The binder covers a mostly helical surface of a DUF4037 domain-containing protein from an unclassified Ktedonobacter, where hydrophobic side chains lie among acidic and basic ones. It is a nanobody, and both chains are numbered sequentially. All structures and binding outcomes here come from prediction rather than experiment.

Target: MIHQWQQQAHLYPDALSVAVINRHALIDHFWRWEMLLHRQQNLMLLYHTFSQVQMKVLHVLLGINHVYFFGFKWLDVVEHRLSIAPAGLSDRLRQVYQTEPVAGAQQLAALVEETYDLVEQHVPGVDVDRLRRIFRYRRPSWEQSPPV

Starting nanobody: DVQLVESGGGLVQPGGSLRLSCAASGRTFRYYSMGWFRQAPGKAREFVVAIDTDGNTEDAVSLEGRFTISRDNAKNTVYLQINSLRPEDTAVYYCASAVLWFSDYLRQPSYWLYWGQGTLVTVSS

Structure prediction before any mutation:
Amino acid sequence: MIHQWQQQAHLYPDALSVAVINRHALIDHFWRWEMLLHRQQNLMLLYHTFSQVQMKVLHVLLGINHVYFFGFKWLDVVEHRLSIAPAGLSDRLRQVYQTEPVAGAQQLAALVEETYDLVEQHVPGVDVDRLRRIFRYRRPSWEQSPPV
Amino acid sequence: DVQLVESGGGLVQPGGSLRLSCAASGRTFRYYSMGWFRQAPGKAREFVVAIDTDGNTEDAVSLEGRFTISRDNAKNTVYLQINSLRPEDTAVYYCASAVLWFSDYLRQPSYWLYWGQGTLVTVSS
């Protein structure tokens, strides 16, 4: 019985891939990085926002690759399991935190767009155009406050 | 990754025109903002002009509208049209790409992710 459940847990149907991606791929809070950095000078919330976006990217890549679990301590394992991933994924994810915050934001945004490219190429049934529009949406400057 | 290769540089006379090209390799070209920078001998790299994914442009006010950027997503190519060339336009011209578009950051070279090797433009009599 347990062995059968472990074998069934290794099965990762295409419908589950779509569901995982739809659950995790929406990124609607990245726009606040500029305000957190320059207006509020709140590096803790800035890097928390980066980490949340990074986790969404990693969950989506797990969905594309039909892999069930993930975590920061698994970066080396993730590289070996994620055959469909942005080039240089692990190094680029680390670079987000090792460079100036503006350059880090650019690197993370590039990883998001490349991840959406991979969803579009490999996972029919996900509305990638909507995901990109929401990710790229910026509130007008007179409304730029953190959502509560 | 995006690889960028500039071309079209050369020697031109003052008052002439020149068109630079930047060929991009990569499957996501249409989702990148593109820009041109230049670096004269002994000077810092300076912003010239940029274009977003929707065709909106931003240019350096000091260049008086003499520099026009355009893009062709079907050819993965961005262009720089330089008109009324002056000797002070002599520089190495660099193509760059970025994902984010915020007007306040476009002039900072560190804002841009990927860079070409540059093409030399020399303006002399």

Each mutant is compared with its parent, the best design so far. Substitutions are always in the binder.

## Mutant 1

Problem: Binder Tyr31, in CDR1, packs on target Arg132 and hydrogen-bonds through its backbone to Arg136. Ser103, in CDR3, has no steady contact. Would Y31R with S103K be considered affinity-maturing?

Solution: Yes, predicted affinity matures, and this becomes the parent. Arg31 keeps both contacts and adds a salt bridge to target Asp117, which plausibly outweighs repulsion from Arg132. Lys103 makes no steady contact, but neither substitution is tested alone.

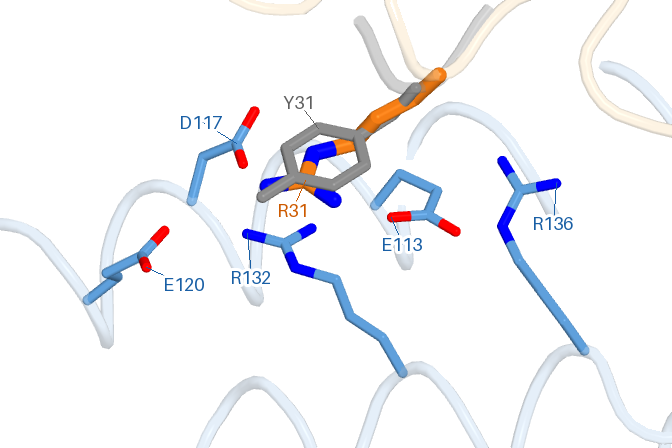
Y31R near target Asp117, Arg132 and Arg136, with the old side chain gray, the new one orange and target residues blue. The close-ups each come from a single predicted structure, whose polar contacts are dashed; the discussion ignores those that don't recur across predictions.

## Mutant 2

Problem: Binder Arg31 pairs with target Asp117, while Tyr105, in CDR3, packs on target Glu34 and Val102. Estimate whether R31Y with Y105G improves, impairs or maintains binding.

Solution: It likely impairs binding. Tyr31 packs on target Arg132 and Arg136 but cannot form the salt bridge, and Gly105 has no side chain to pack. Either loss could be responsible.

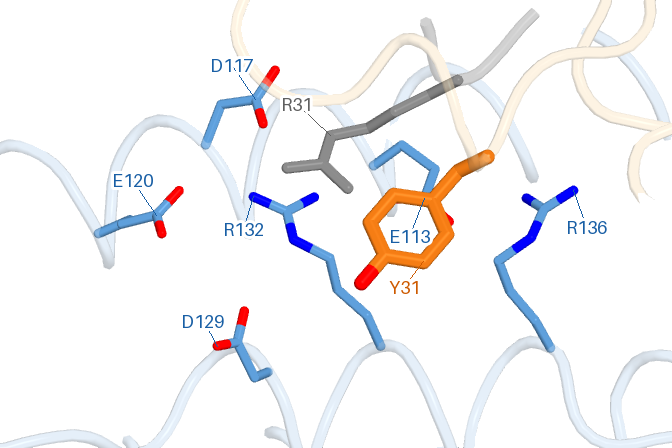
R31Y near target Asp117, Arg132 and Arg136.

## Mutant 3

Problem: In CDR3, Tyr111 packs on target Val102 and Gln106 and hydrogen-bonds to the latter, while Leu113 packs on target Gln106 and Gln107. Is the interaction likely to be reinforced by Y111E with L113A?

Solution: No, it is likely undermined severely. The complex cannot be modelled reliably, so new contacts are unknown. Adding a charge while trimming neighboring packing may be too disruptive.

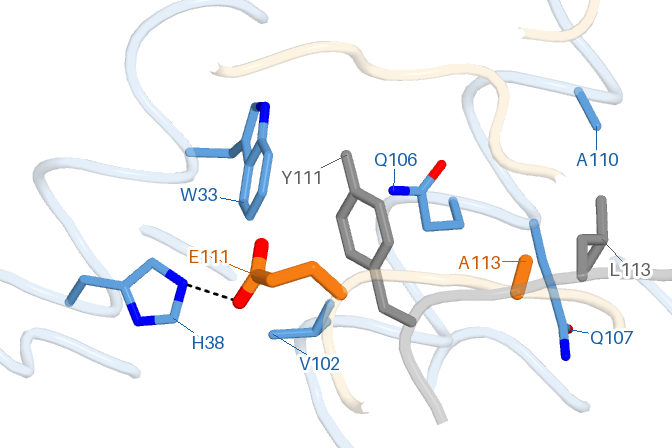
Y111E and L113A near target Val102, Gln106 and Gln107.

## Mutant 4

Problem: In CDR3, Phe102 packs on target Trp33, Glu34 and Arg138, and Tyr105 on target Glu34 and Val102. Would F102L with Y105F mature affinity?

Solution: Yes, modelled affinity rises, and both substitutions carry forward. Leu102 packs on target Phe30 and Glu34, and Phe105 on target Leu37, His38 and Val102. Binder Asp52 also gains a salt bridge to target Arg138. A smaller side chain and a ring without its hydroxyl may together seat the loop better.

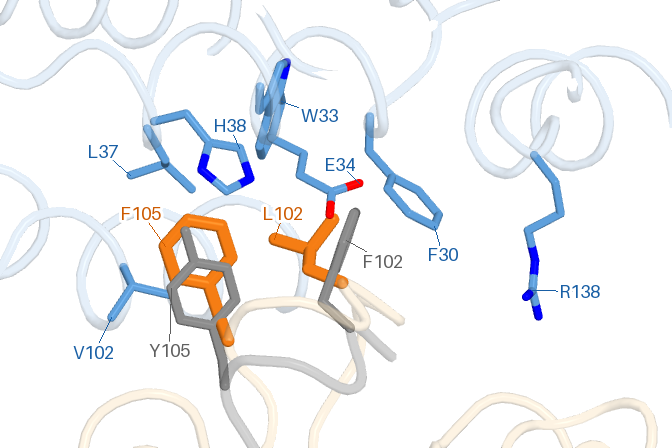
F102L and Y105F near target Phe30, Glu34, Leu37, His38 and Val102.

## Mutant 5

Problem: Binder Arg31 now pairs with target Asp117 and Glu120, and Phe105 rests on target Leu37, His38 and Val102. Does R31Y with F105L improve, impair or maintain binding?

Solution: It likely impairs binding greatly, and the binder shifts position. Tyr31 hydrogen-bonds to target Arg132 but loses both salt bridges, while Leu105 reaches only Val102. Weakening two separate anchors probably explains the drop.

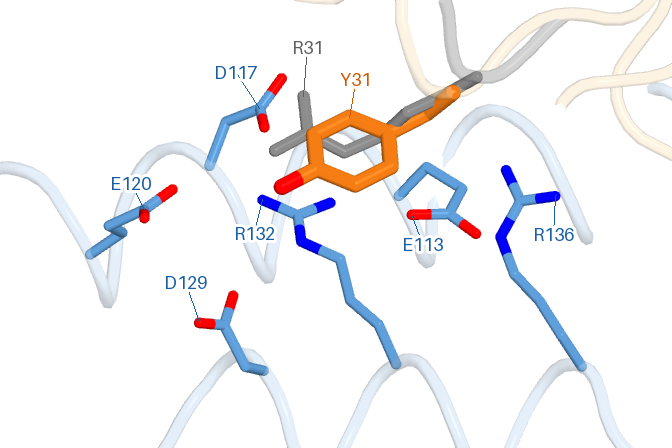
R31Y near target Asp117, Glu120 and Arg132.

## Mutant 6

Problem: Binder Arg31 bridges to target Asp117 and Glu120. Val99, in CDR3, packs on target Ala109 and Ala110, its backbone bonding to Gln106 and Arg136. Is R31L with V99N likely to reinforce the interaction?

Solution: No, a large loss is predicted, with no trustworthy bound arrangement. Leucine cannot pair with acids, and a polar amide probably suits the alanines poorly, but the two effects cannot be separated.

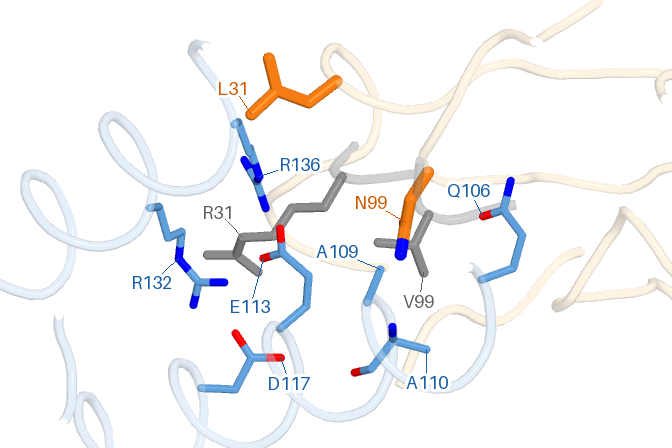
R31L and V99N near target Ala109, Ala110 and Asp117.

## Mutant 7

Problem: Binder Ser110, in CDR3, hydrogen-bonds to Glu100 in a target loop. Would S110N count as affinity-maturing?

Solution: No, predicted affinity stays flat, and serine is kept. Asn110 bonds to the same glutamate, so either small hydrogen-bond donor appears adequate.

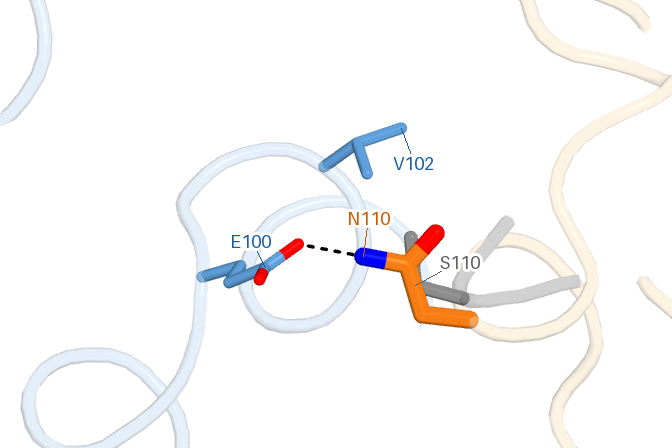
S110N near target Glu100 and Val102.

## Mutant 8

Problem: Binder Tyr111 packs on target Val102 and Gln106. Estimate whether Y111T improves, impairs or maintains binding.

Solution: It likely improves binding, giving a new parent. Thr111 only grazes those residues, so its own contacts do not explain the gain. Elsewhere, binder Leu100 trades target Ala105 for Phe135, and the backbones of binder Lys103 and Asp104 bond to target Glu34. Removing the ring may let CDR3 settle more favorably.

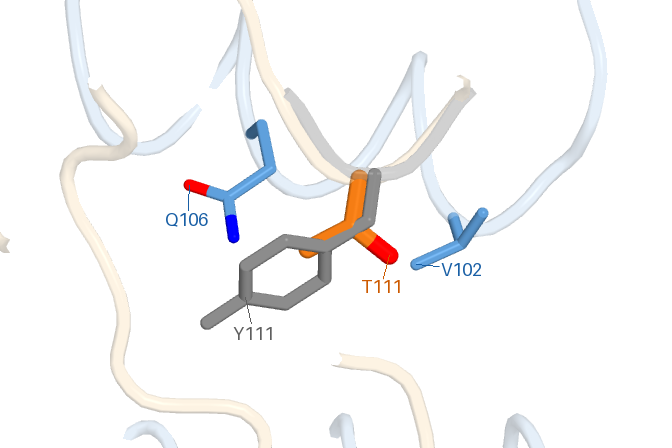
Y111T near target Val102 and Gln106.

## Mutant 9

Problem: Binder Phe105 packs on target Glu34, Leu37, His38 and Val102, and Ser110 hydrogen-bonds to target Glu100. Is the interaction likely to be reinforced by F105Y with S110R?

Solution: No, it is likely undermined. Arg110 forms a salt bridge with target Glu100, but Tyr105 loses contact with His38. The hydroxyl may fit poorly, or arginine's bulk may offset its charge pairing.

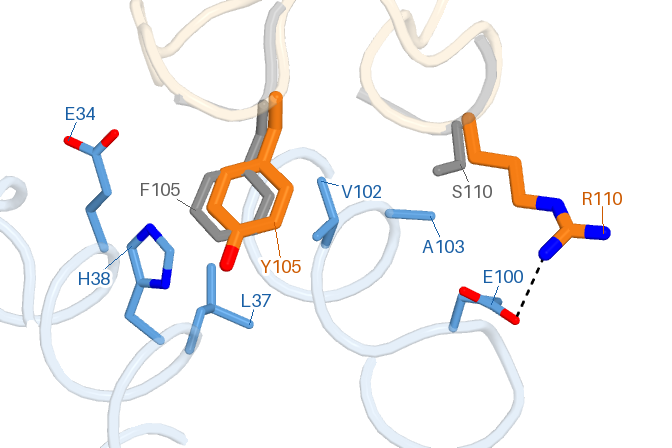
F105Y and S110R near target Leu37, His38 and Glu100.

## Mutant 10

Problem: Binder Phe105 lies against target Glu34, Leu37, His38 and Val102. Would F105A be an affinity-maturing change?

Solution: No, computed affinity erodes sharply. Ala105 makes no steady contact, and binder Asp52 loses its salt bridge to target Arg138. This lone substitution suggests that the ring both covers its own patch and steadies the wider interface.

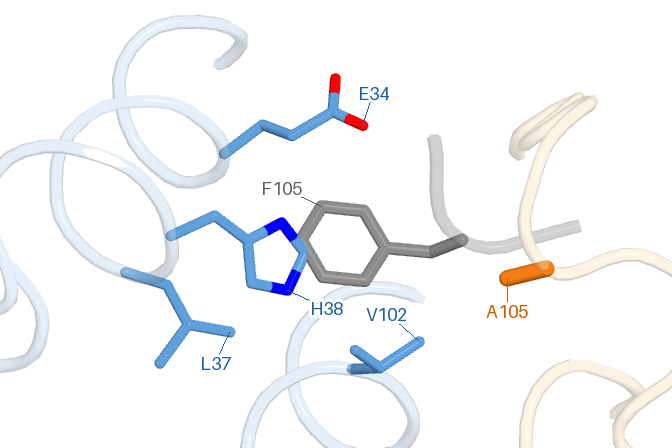
F105A near target Glu34, Leu37, His38 and Val102.

## Mutant 11

Problem: Binder Leu102 packs on target Phe30 and Glu34, and Leu113 on target Gln106 and Gln107. Does L102Y with L113Q improve, impair or maintain binding?

Solution: It likely impairs binding severely, and no dependable complex emerges. Both substitutions add polar groups where leucine was packing, and tyrosine adds bulk too. Either could be at fault.

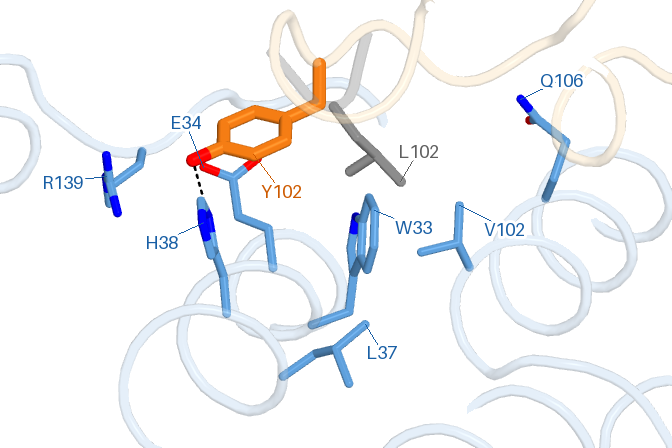
L102Y near target Trp33, Glu34 and Leu37.

## Mutant 12

Problem: In CDR3, Thr111 brushes target Val102 and Gln106, and Tyr114 brushes target Arg92 and Glu114. Is T111K with Y114R likely to reinforce the interaction?

Solution: No, it is likely weakened greatly. Lys111 forms a salt bridge with target Glu100, and Arg114 with target Glu114. However, Arg114 sits near the like charge of target Arg92, binder Asp52 loses target Arg138, and binder Leu100 loses target Phe135. The new pairs may pull CDR3 away from a better fit.

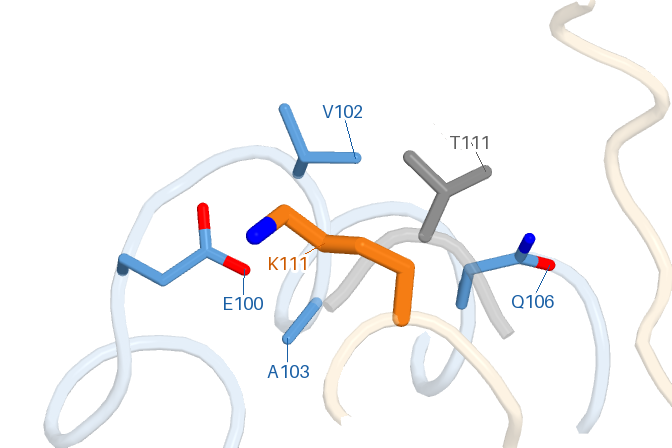
T111K near target Glu100, Val102 and Gln106.

## Mutant 13

Problem: Binder Asp52, in CDR2, forms a salt bridge with Arg138 in a target loop. Would D52W mature affinity?

Solution: No, predicted affinity erodes. Trp52 gives up Arg138 and makes only glancing contact with target Arg136, while binder Leu102 loses target Phe30. A large neutral ring seems a poor replacement for the charge pair.

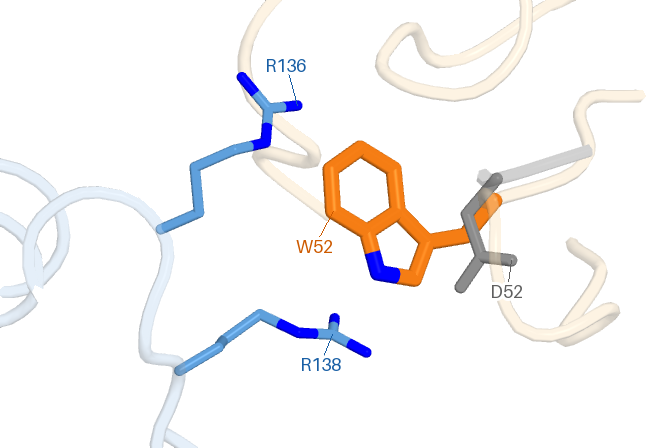
D52W near target Arg136 and Arg138.

## Mutant 14

Problem: Binder Asp52 pairs with target Arg138, and Leu100, in CDR3, nestles among target Phe30, Trp33, Ala109 and Phe135. Estimate whether D52Q with L100N improves, impairs or maintains binding.

Solution: It likely impairs binding greatly, leaving the binder's placement uncertain. Glutamine lacks the negative charge, and asparagine brings a polar group to a hydrophobic cluster. Both plausibly contribute.

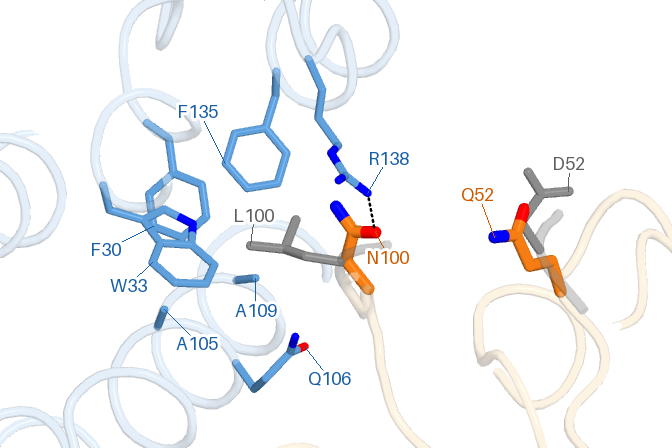
D52Q and L100N near target Phe30, Trp33, Phe135 and Arg138.

## Mutant 15

Problem: Binder Leu113 packs on target Gln106 and Gln107. Is the interaction likely to be reinforced by L113V?

Solution: No, it is likely undermined. Val113 keeps Gln106 but loses Gln107. Both side chains are hydrophobic, so leucine's extra reach seems to matter.

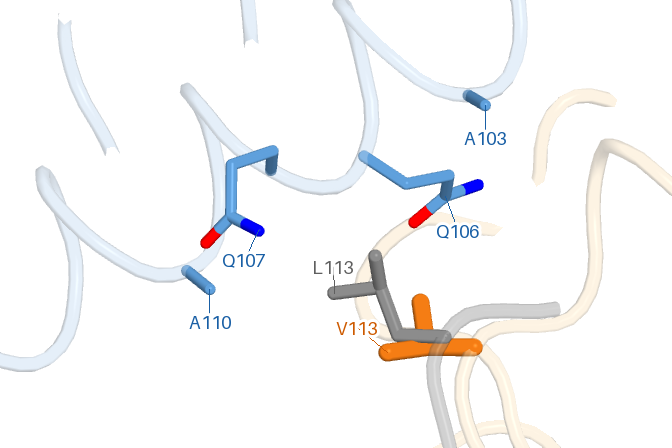
L113V near target Gln106 and Gln107.

## Mutant 16

Problem: Binder Arg27, in CDR1, forms a salt bridge with target Glu114. Would R27Y be considered affinity-maturing?

Solution: No, modelled affinity is about level, and arginine stays. Tyr27 has no steady contact, so the lost salt bridge may contribute little, or a new hydrogen bond from binder Asp104 to target Ser145 may compensate.

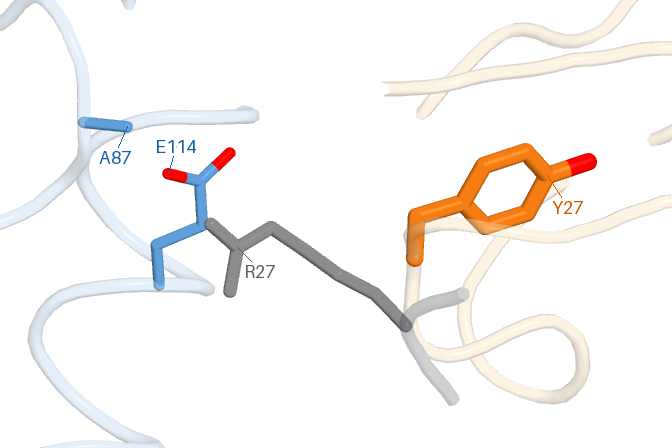
R27Y near target Ala87 and Glu114.

## What the target favors

Mutant 8 is the best design overall, carrying Y31R, F102L, S103K, Y105F and Y111T. It is predicted to bind far better than the starting nanobody, with a confidently modelled interface.

Final nanobody: DVQLVESGGGLVQPGGSLRLSCAASGRTFRRYSMGWFRQAPGKAREFVVAIDTDGNTEDAVSLEGRFTISRDNAKNTVYLQINSLRPEDTAVYYCASAVLWLKDFLRQPSTWLYWGQGTLVTVSS

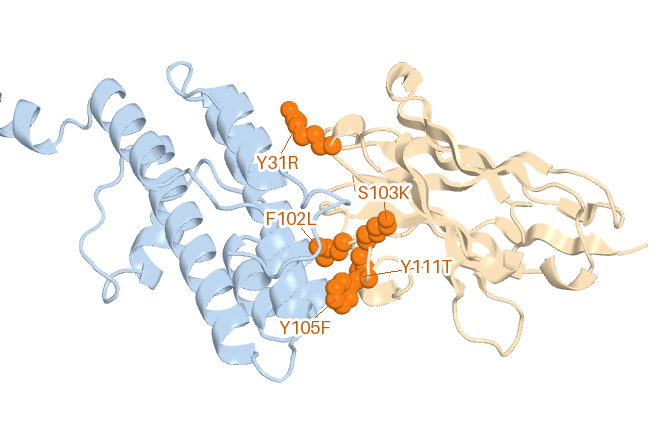
The final complex, with the target pale blue, the binder pale orange and side chains that differ from the start as orange spheres.

The predictions favor a hydrophobic CDR3 flanked by complementary charges. Single substitutions support phenylalanine at binder position 105, against target Leu37, His38 and Val102; leucine at 113, spanning target Gln106 and Gln107; aspartate at 52, facing target Arg138; and a small threonine at 111.

Paired substitutions suggest, less firmly, arginine at binder position 31 for target Asp117 and Glu120, valine at 99 for target Ala109 and Ala110, and leucines at 100 and 102 around target Phe30. Binder position 110 accepts serine or asparagine, and 27 accepts arginine or tyrosine.

The predictions argue against shrinking binder residues 105 or 113, neutralizing 31 or 52, and making the hydrophobic contacts polar. Extra salt bridges are no guarantee either: both mutants that add one to target Glu100 are predicted to bind less well.